Mutations in a nanobody designed against ImmR

The target is the HTH-type transcriptional regulator ImmR from Bacillota: MKFQRIQDLRIDNDLTIKEISAMLGLHRDVYSRYEKGLRDFPIDILIKLADIYHCSIDYLVGRVDTK

The starting nanobody, numbered sequentially along its chain, is: EVQLVESGGGVVQPGGSLRLSCAASGFTSSTRAMNWYRQAAGIERELIASIARKGLEIYVDSVKGRFTISRDNSENTMYLQMNSLRAEDTGLYYCTARVRRYGGGIDDYEDYWGQGTLVTVSS

Computed backbone of the complex, before any changes:
């Protein structure tokens, strides 16, 4: 499943796939597959992304439009 | 010509503080993200902090809570305030500035690098 908001947040914050994957402790290819929706994000990775982008998981996955 | 000049490195005792500066000049378009990388001896450069053009600050876990990145876009200058320094923080600190390549797609950036400033934390 692809979560477009996660990709949009990375691009809006001028981060490369290499950089965000390094922050998450992931190989860039692994992160790239998650971001493209070729594999589902593990819940622990979504938690880390929420912390990085200073928002809720509901916002990340598009359940709400309010950070 | 494009230049990034780091300053503020030096020798400090454990628990001490340093403030690094990165002055950017010669850019014809606005920079996007600016970053700090660190290279310890025998290790590849690692990203330690990033600040987006819109102001989001991102830190690796090893420096979170101790280091603060900031940016003064009017002076085209980035800073790294380093508090509670530890011996493992010793290394060469590089600033980078990211610009979007003309005609490029998503993630098509060009990064410019400074020469580095040395930070040594020793008792």
């Amino acid at each position: 499943m692809k979560f477009q908001r996660i990709q949009d947040l990375r691009i809006d914050n001028d981060l490369t796939i290499k950089e965000i994957s390094a922050m998450l402790g992931l190989h860039r290819d692994v992160y790239s597959r998650y971001e493209k929706g070729l594999r589902d994000f593990p819940i622990d990775i979504l938690i880390k992304l929420a912390d990085i982008y200073h928002c809720s998981i509901d916002y990340l996955v598009g359940r709400v439009d309010t950070k | 010509e494009v230049q990034l000049v780091e300053s503020g490195g030096g020798v400090v005792q454990p628990g001490g503080s340093l403030r690094l500066s990165c002055a950017a000049s010669g850019f014809t378009s606005s920079t996007r993200a600016m970053n700090w990388y660190r290279q310890a001896a025998g290790i590849e450069r690692e990203l330690i902090a990033s600040i987006a053009r819109k102001g989001l600050e991102i830190y690796v876990d090893s420096v979170k809570g101790r280091f603060t990145i900031s940016r003064d876009n009017s002076e085209n200058t980035m800073y790294l305030q380093m508090n509670s320094l530890r011996a493992e923080d010793t290394g060469l600190y590089y600033c980078t500035a990211r610009v979007r390549r003309y005609g490029g797609g998503i993630d098509d950036y060009e990064d410019y690098w400074g020469q580095g400033t040395l930070v040594t934390v020793s008792s």

All structures here, and every gain or loss in binding, come from computation and have not been checked by experiment.

With R53H in place, the binder is predicted to match the starting design. R53, in CDR2, hydrogen bonds to target D14 through its backbone. Histidine keeps that bond and adds another to the same aspartate, while binder N35 loses its hydrogen bond to target E19. The gain and loss may offset each other, and the starting sequence remains the working design.

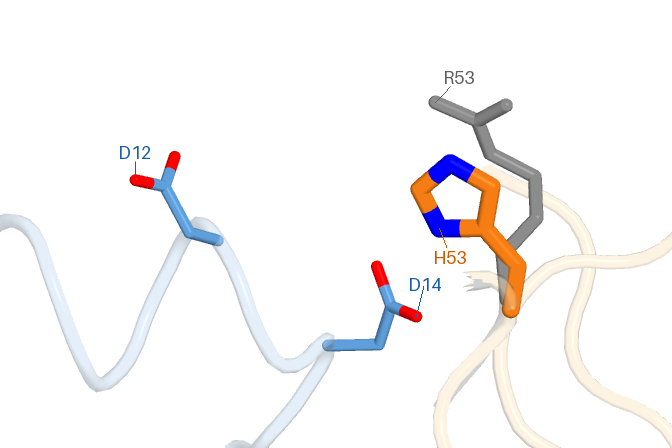
R53H beside target D12 and D14, with the old side chain in gray, the new one in orange and target residues in blue. The close-ups each come from a single predicted structure, whose polar contacts are dashed; only those that persist from model to model count as bonds in the text.

If we introduce A33N+K54H, we see looser predicted binding. A33 in CDR1 rests against target D14, and K54 in CDR2 only grazes target D12. The variant cannot be placed reliably on the target, so we have no new contacts to read and cannot say which mutation is responsible. Neither is kept.

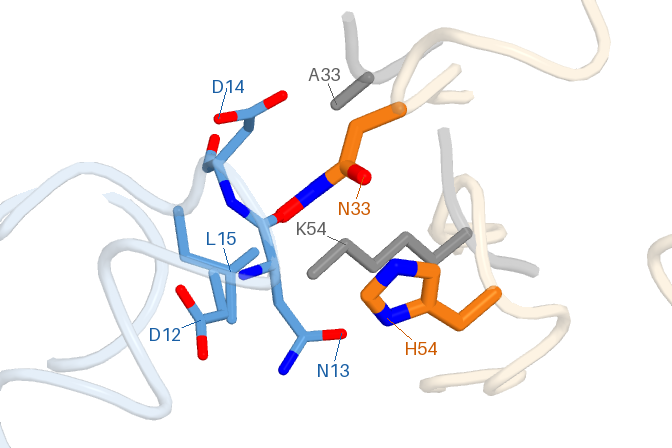
A33N+K54H with target D12, N13, D14 and L15.

A33Y+I58Y appears to impair binding in the model. One tyrosine replaces the small alanine against target D14, and the other replaces a CDR2 isoleucine lying on the hydrophobic patch of target L15, M23 and I52. Either ring could crowd its site, but the modelled complex is too uncertain to show it, and the pair is dropped.

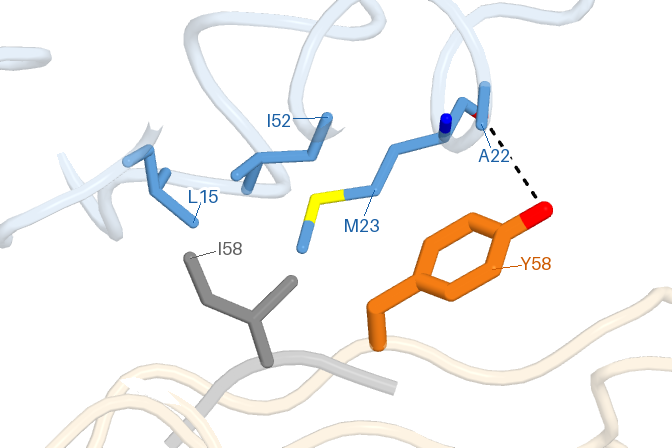
I58Y with target L15, A22, M23 and I52.

With S50G+I106W in place, the binder is expected to perform about as well as the working design. Glycine gives up the faint contact of CDR2 S50 with target L15, and tryptophan in CDR3 leans on target I11 as isoleucine does. Binder L47 loses touch with target M23, and binder I58 with target I52. The larger side chain finds no new partner, and we keep neither mutation.

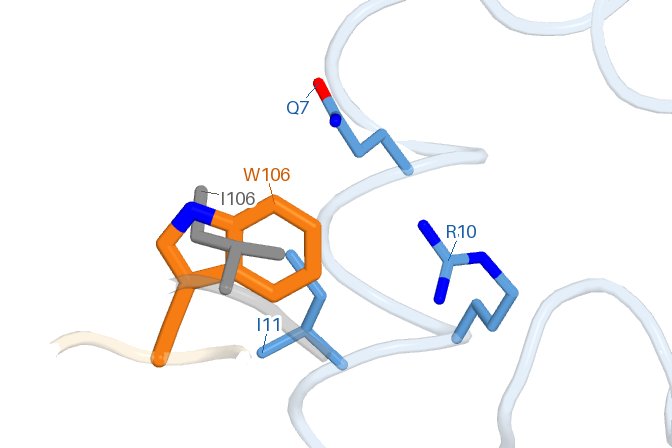
I106W with target Q7, R10 and I11.

If we introduce I58E, the prediction is looser binding. This round changes position 58 alone, putting a carboxylate where isoleucine covers target L15, M23 and I52. No dependable structure emerges, but a likely reason is the cost of stripping water from a charge to set it against nonpolar side chains. Isoleucine stays.

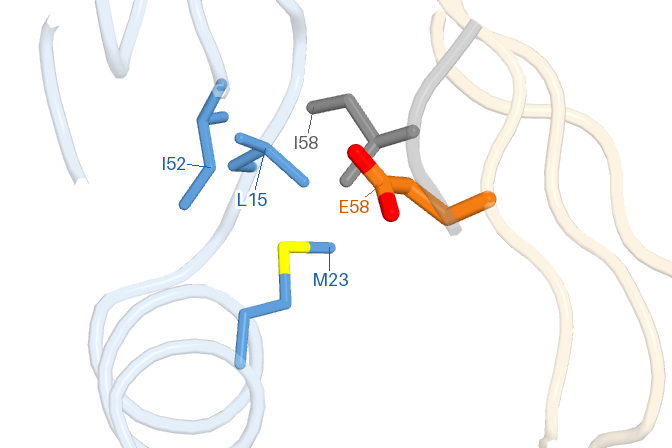
I58E with target L15, M23 and I52.

Y59H appears to have little effect on computed binding. The CDR2 tyrosine just brushes target M23, and histidine makes no lasting contact. Elsewhere, binder R100 gains a salt bridge to target D14, and binder Y109 settles against that aspartate and hydrogen bonds to it. Meanwhile the bonds from binder N35 to target E19 and from the binder's R53 backbone to target D14 disappear. The exchange seems roughly even, and the working design is unchanged.

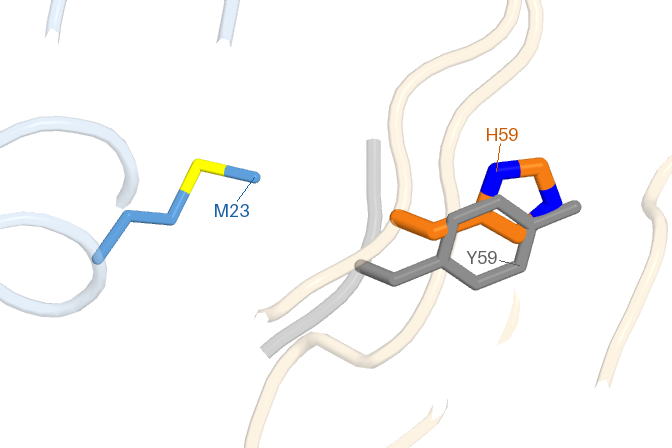
Y59H with target M23.

With A33R+R53A in place, the binder again matches the working design in the prediction. R33 lies along target D14 and L15, hydrogen bonds to the backbone of target N13, and uses its own backbone to bond to D14. A53 keeps the main-chain bond to target D14, which needs no particular side chain. Against that, binder N35 lets go of target E19, and framework L47 leaves target E19 and M23, perhaps cancelling the gains. The pair is not carried forward.

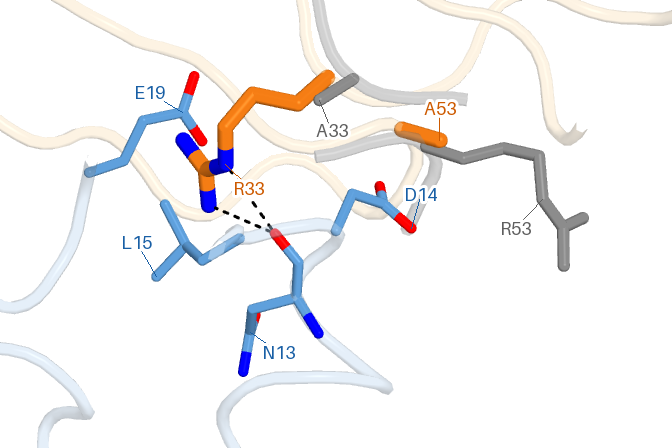
A33R+R53A with target N13, D14, L15 and E19.

If we introduce A33K+R98K, we see tighter predicted binding. Beforehand, R98 in CDR3 both hydrogen bonds to the backbone of target D14 and forms a salt bridge with target E19. Afterwards K33 supplies that hydrogen bond, stays against D14 and pairs with E19, while K98 lies against E19 and retains the salt bridge. Target D14 also changes partners, leaving binder R32 for close contact and a salt bridge with binder R53. Flexible positive side chains plausibly suit these acids, though we cannot divide the credit between the lysines. Both enter the working design.

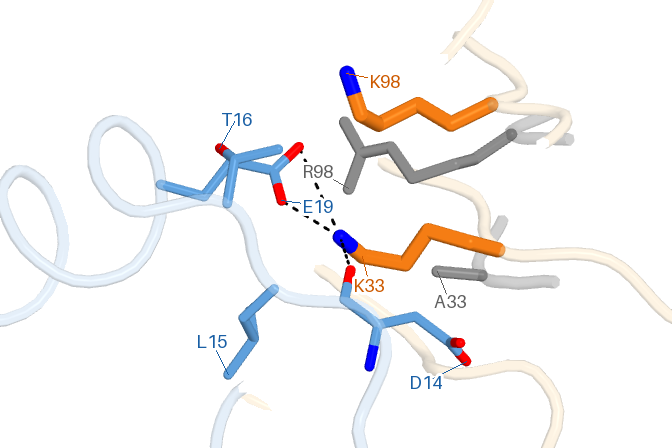
A33K+R98K with target D14, L15, T16 and E19.

D108Y is predicted to impair binding severely. D108 in CDR3 has no stable contact with the target, and the variant has no trustworthy bound arrangement, so the contacts do not explain the loss. The working design keeps its aspartate.

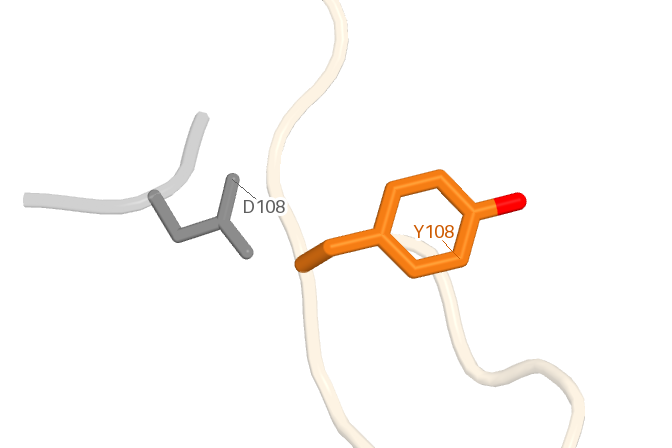
D108Y laid onto the earlier design's pose, with no target residue near enough to draw.

With R32A in place, the binder is computed to outbind the working design. This CDR1 arginine has already lost its hold on target D14, and alanine does not engage the target either. No change in contacts accounts for the improvement, but R32A is carried forward.

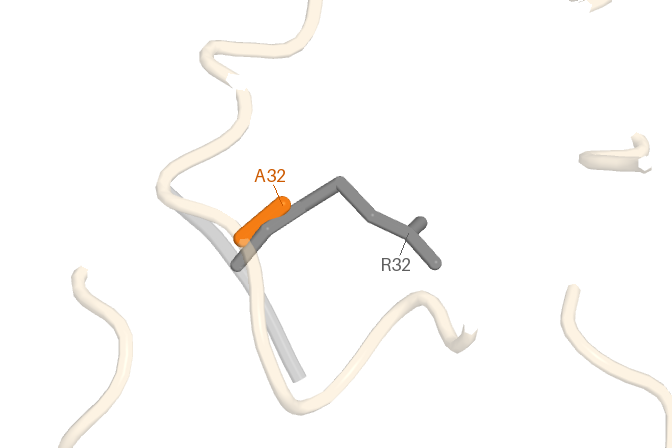
R32A, with no target residue near enough to draw.

If we introduce K33H+Y59N, the model gives much looser binding. K33 bonds to the backbone of target D14 and pairs with target E19, whereas Y59 only skims target M23. Histidine is shorter than lysine and mostly neutral, so it may be unable to make those bonds while still demanding room beside D14. That is conjecture, since the variant's placement is uncertain and Y59N could contribute. Both are discarded.

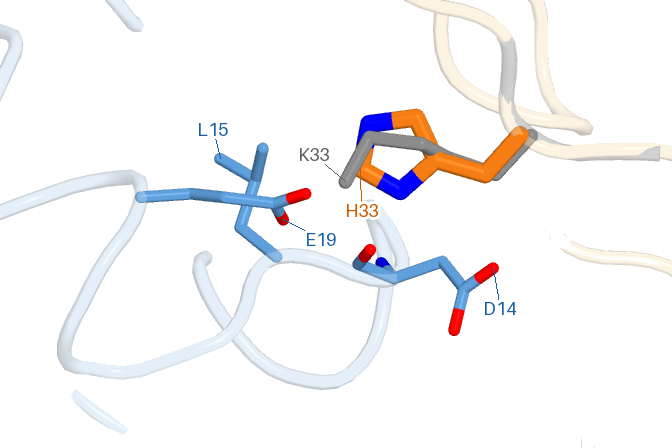
K33H with target D14, L15 and E19.

K33A+D108Y appears to improve predicted binding. The restored alanine simply rests on target D14, and other binder residues take up the lysine's polar partners: K98 now hydrogen bonds to the D14 backbone, and N35 regains target E19. Y108 makes no persistent contact. D108Y alone is very damaging in the earlier design bearing R32 and K33, so its effect seems to depend on the surrounding sequence, in a way the contacts leave unexplained. Both mutations join the working design.

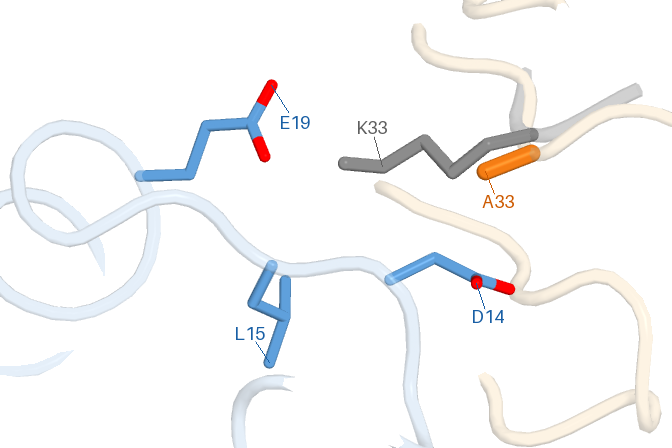
K33A with target D14, L15 and E19.

With Y109D in place, the binder is expected to outbind the working design. The CDR3 tyrosine makes only glancing contact with target D14, and the aspartate has no regular partner on the target. An effect on the loop's shape or charge is possible, but the interface offers no direct explanation. We keep Y109D.

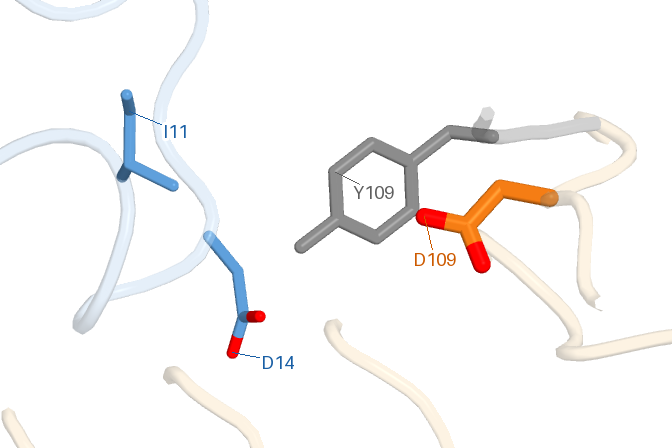
Y109D with target I11 and D14.

If we introduce K54R+I58V, modelled binding tightens. In the working design K54 sits against target D12 and forms a salt bridge with it, whereas arginine only brushes target D12 and D14. Valine, a carbon shorter than isoleucine, stays on target M23 and I52 but no longer reaches L15. Both positions give up contact, so the reason for the gain is not evident, although valine does preserve the branched, nonpolar character at 58. The pair is carried forward.

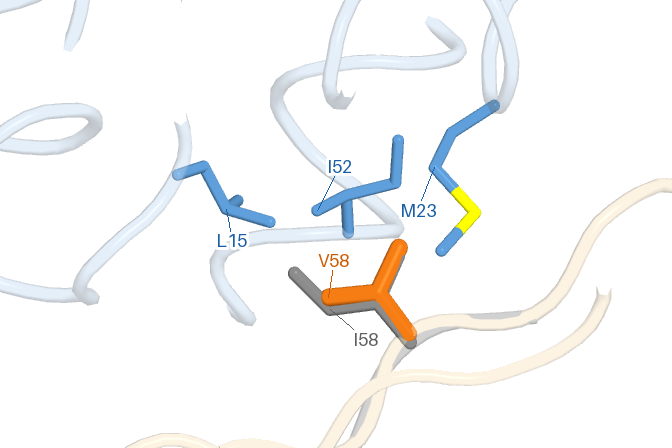
I58V with target L15, M23 and I52.

R53N is predicted to impair binding. Asparagine retains the backbone hydrogen bond to target D14 but loses arginine's close contact and salt bridge there. Framework D61 also loses a salt bridge to target K48, while binder K98 gains contact with target T16. Histidine and, in a pair, alanine are tolerated at 53 in the starting design, where R53 has no salt bridge to lose, so the arginine probably matters once it pairs with D14. R53 stays.

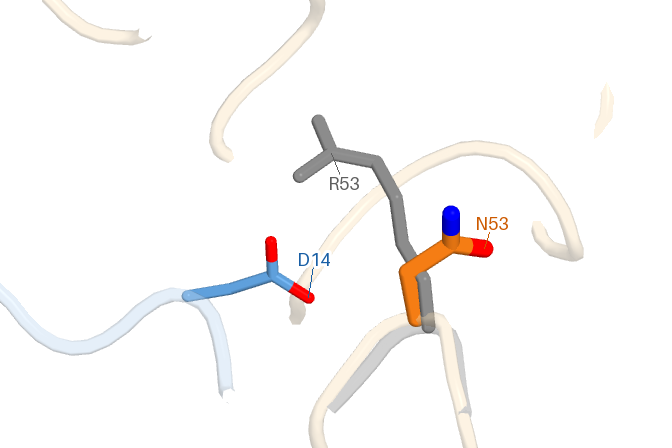
R53N with target D14.

With L56Q in place, the binder falls far short of the working design in the prediction. L56 in CDR2 nestles against target N13 and Y53. Glutamine abandons both for a hydrogen bond to the backbone of target D12. Binder V58 picks up target N13 and L15, and the bridge from binder D61 to target K48 breaks. A polar bond seems a poor trade for leucine's nonpolar fit against the target tyrosine, and leucine is retained.

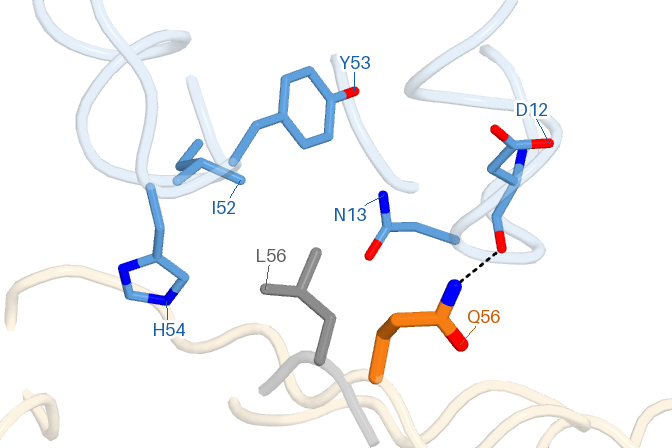
L56Q with target D12, N13, I52, Y53 and H54.

If we introduce V58Y+K98Q, we see much looser computed binding. Tyrosine puts a bulky ring where valine meets target M23 and I52, and glutamine removes the charge that pairs with target E19. Either could be costly, and with no reliable model of the complex we cannot separate them. Neither is adopted.

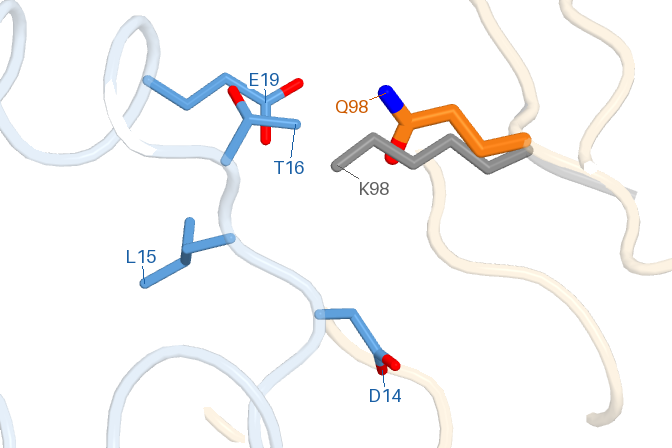
K98Q laid onto the earlier design's pose, with target D14, L15, T16 and E19.

A33R+A52N appears to weaken predicted binding sharply. Both alanines lie directly against the target, A33 on D14 and CDR2 A52 on N13 and D14. Arginine at 33 is tolerated alongside R53A in the starting design, so the trouble may be asparagine at 52, the combined bulk or the changed background. The variant's position is too uncertain to decide, and the working design stands.

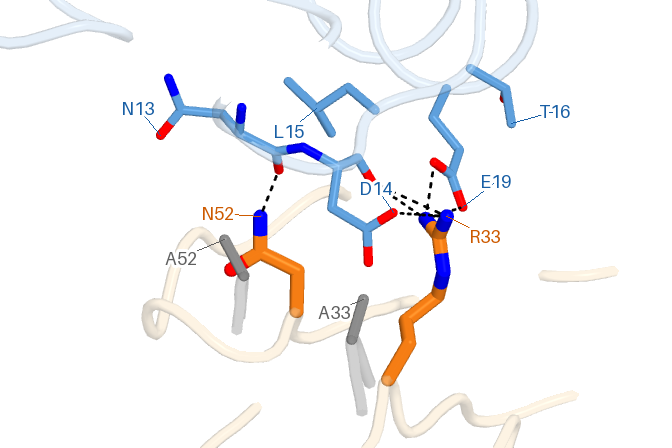
A33R+A52N with target N13, D14, L15, T16 and E19.

The best design of the series carries R32A+K54R+I58V+R98K+D108Y+Y109D and is predicted to bind far better than the start: EVQLVESGGGVVQPGGSLRLSCAASGFTSSTAAMNWYRQAAGIERELIASIARRGLEVYVDSVKGRFTISRDNSENTMYLQMNSLRAEDTGLYYCTAKVRRYGGGIDYDEDYWGQGTLVTVSS

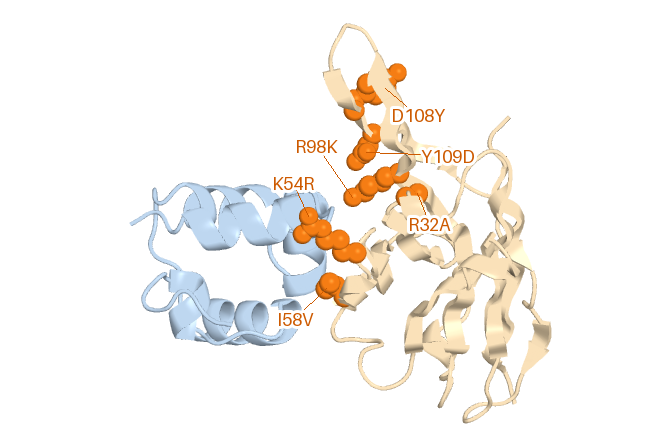
The whole final complex, with the target in pale blue, the binder in pale orange and side chains that differ from the start as orange spheres.

Against this target, the predictions favor well-placed positive charges facing the acids D14 and E19. Binder R53 pairs with D14, and binder K98 pairs with E19 while bonding to the D14 backbone, supported by a hydrogen bond from binder N35 to E19. Extra positive charge is not automatically useful, since removing the disengaged R32 helps. Alanines at binder positions 33 and 52 fit closely against the target's N13 and D14. Position 33 can also accept lysine or arginine in some combinations, but it is never varied alone.

Beside these polar contacts, the predictions favor aliphatic side chains: leucine at binder 56 against target N13 and Y53, and valine or isoleucine at 58 against target M23 and I52. The binder's framework completes the surface, with L47 and V60 on target M23 and D61 paired with target K48. Binder positions 108 and 109 make no lasting contact in the best design, yet mutations there shift predicted binding, so they need judging in the context of the whole sequence.

The clearest things to avoid are a negative charge at binder 58, a polar replacement such as glutamine at 56, and loss of the arginine at 53 once it pairs with target D14. Tyrosine at 58, a neutral residue at 98, asparagine at 52, and asparagine, histidine or tyrosine at 33 are also suspect, though each is seen only in a paired mutation that weakens predicted binding.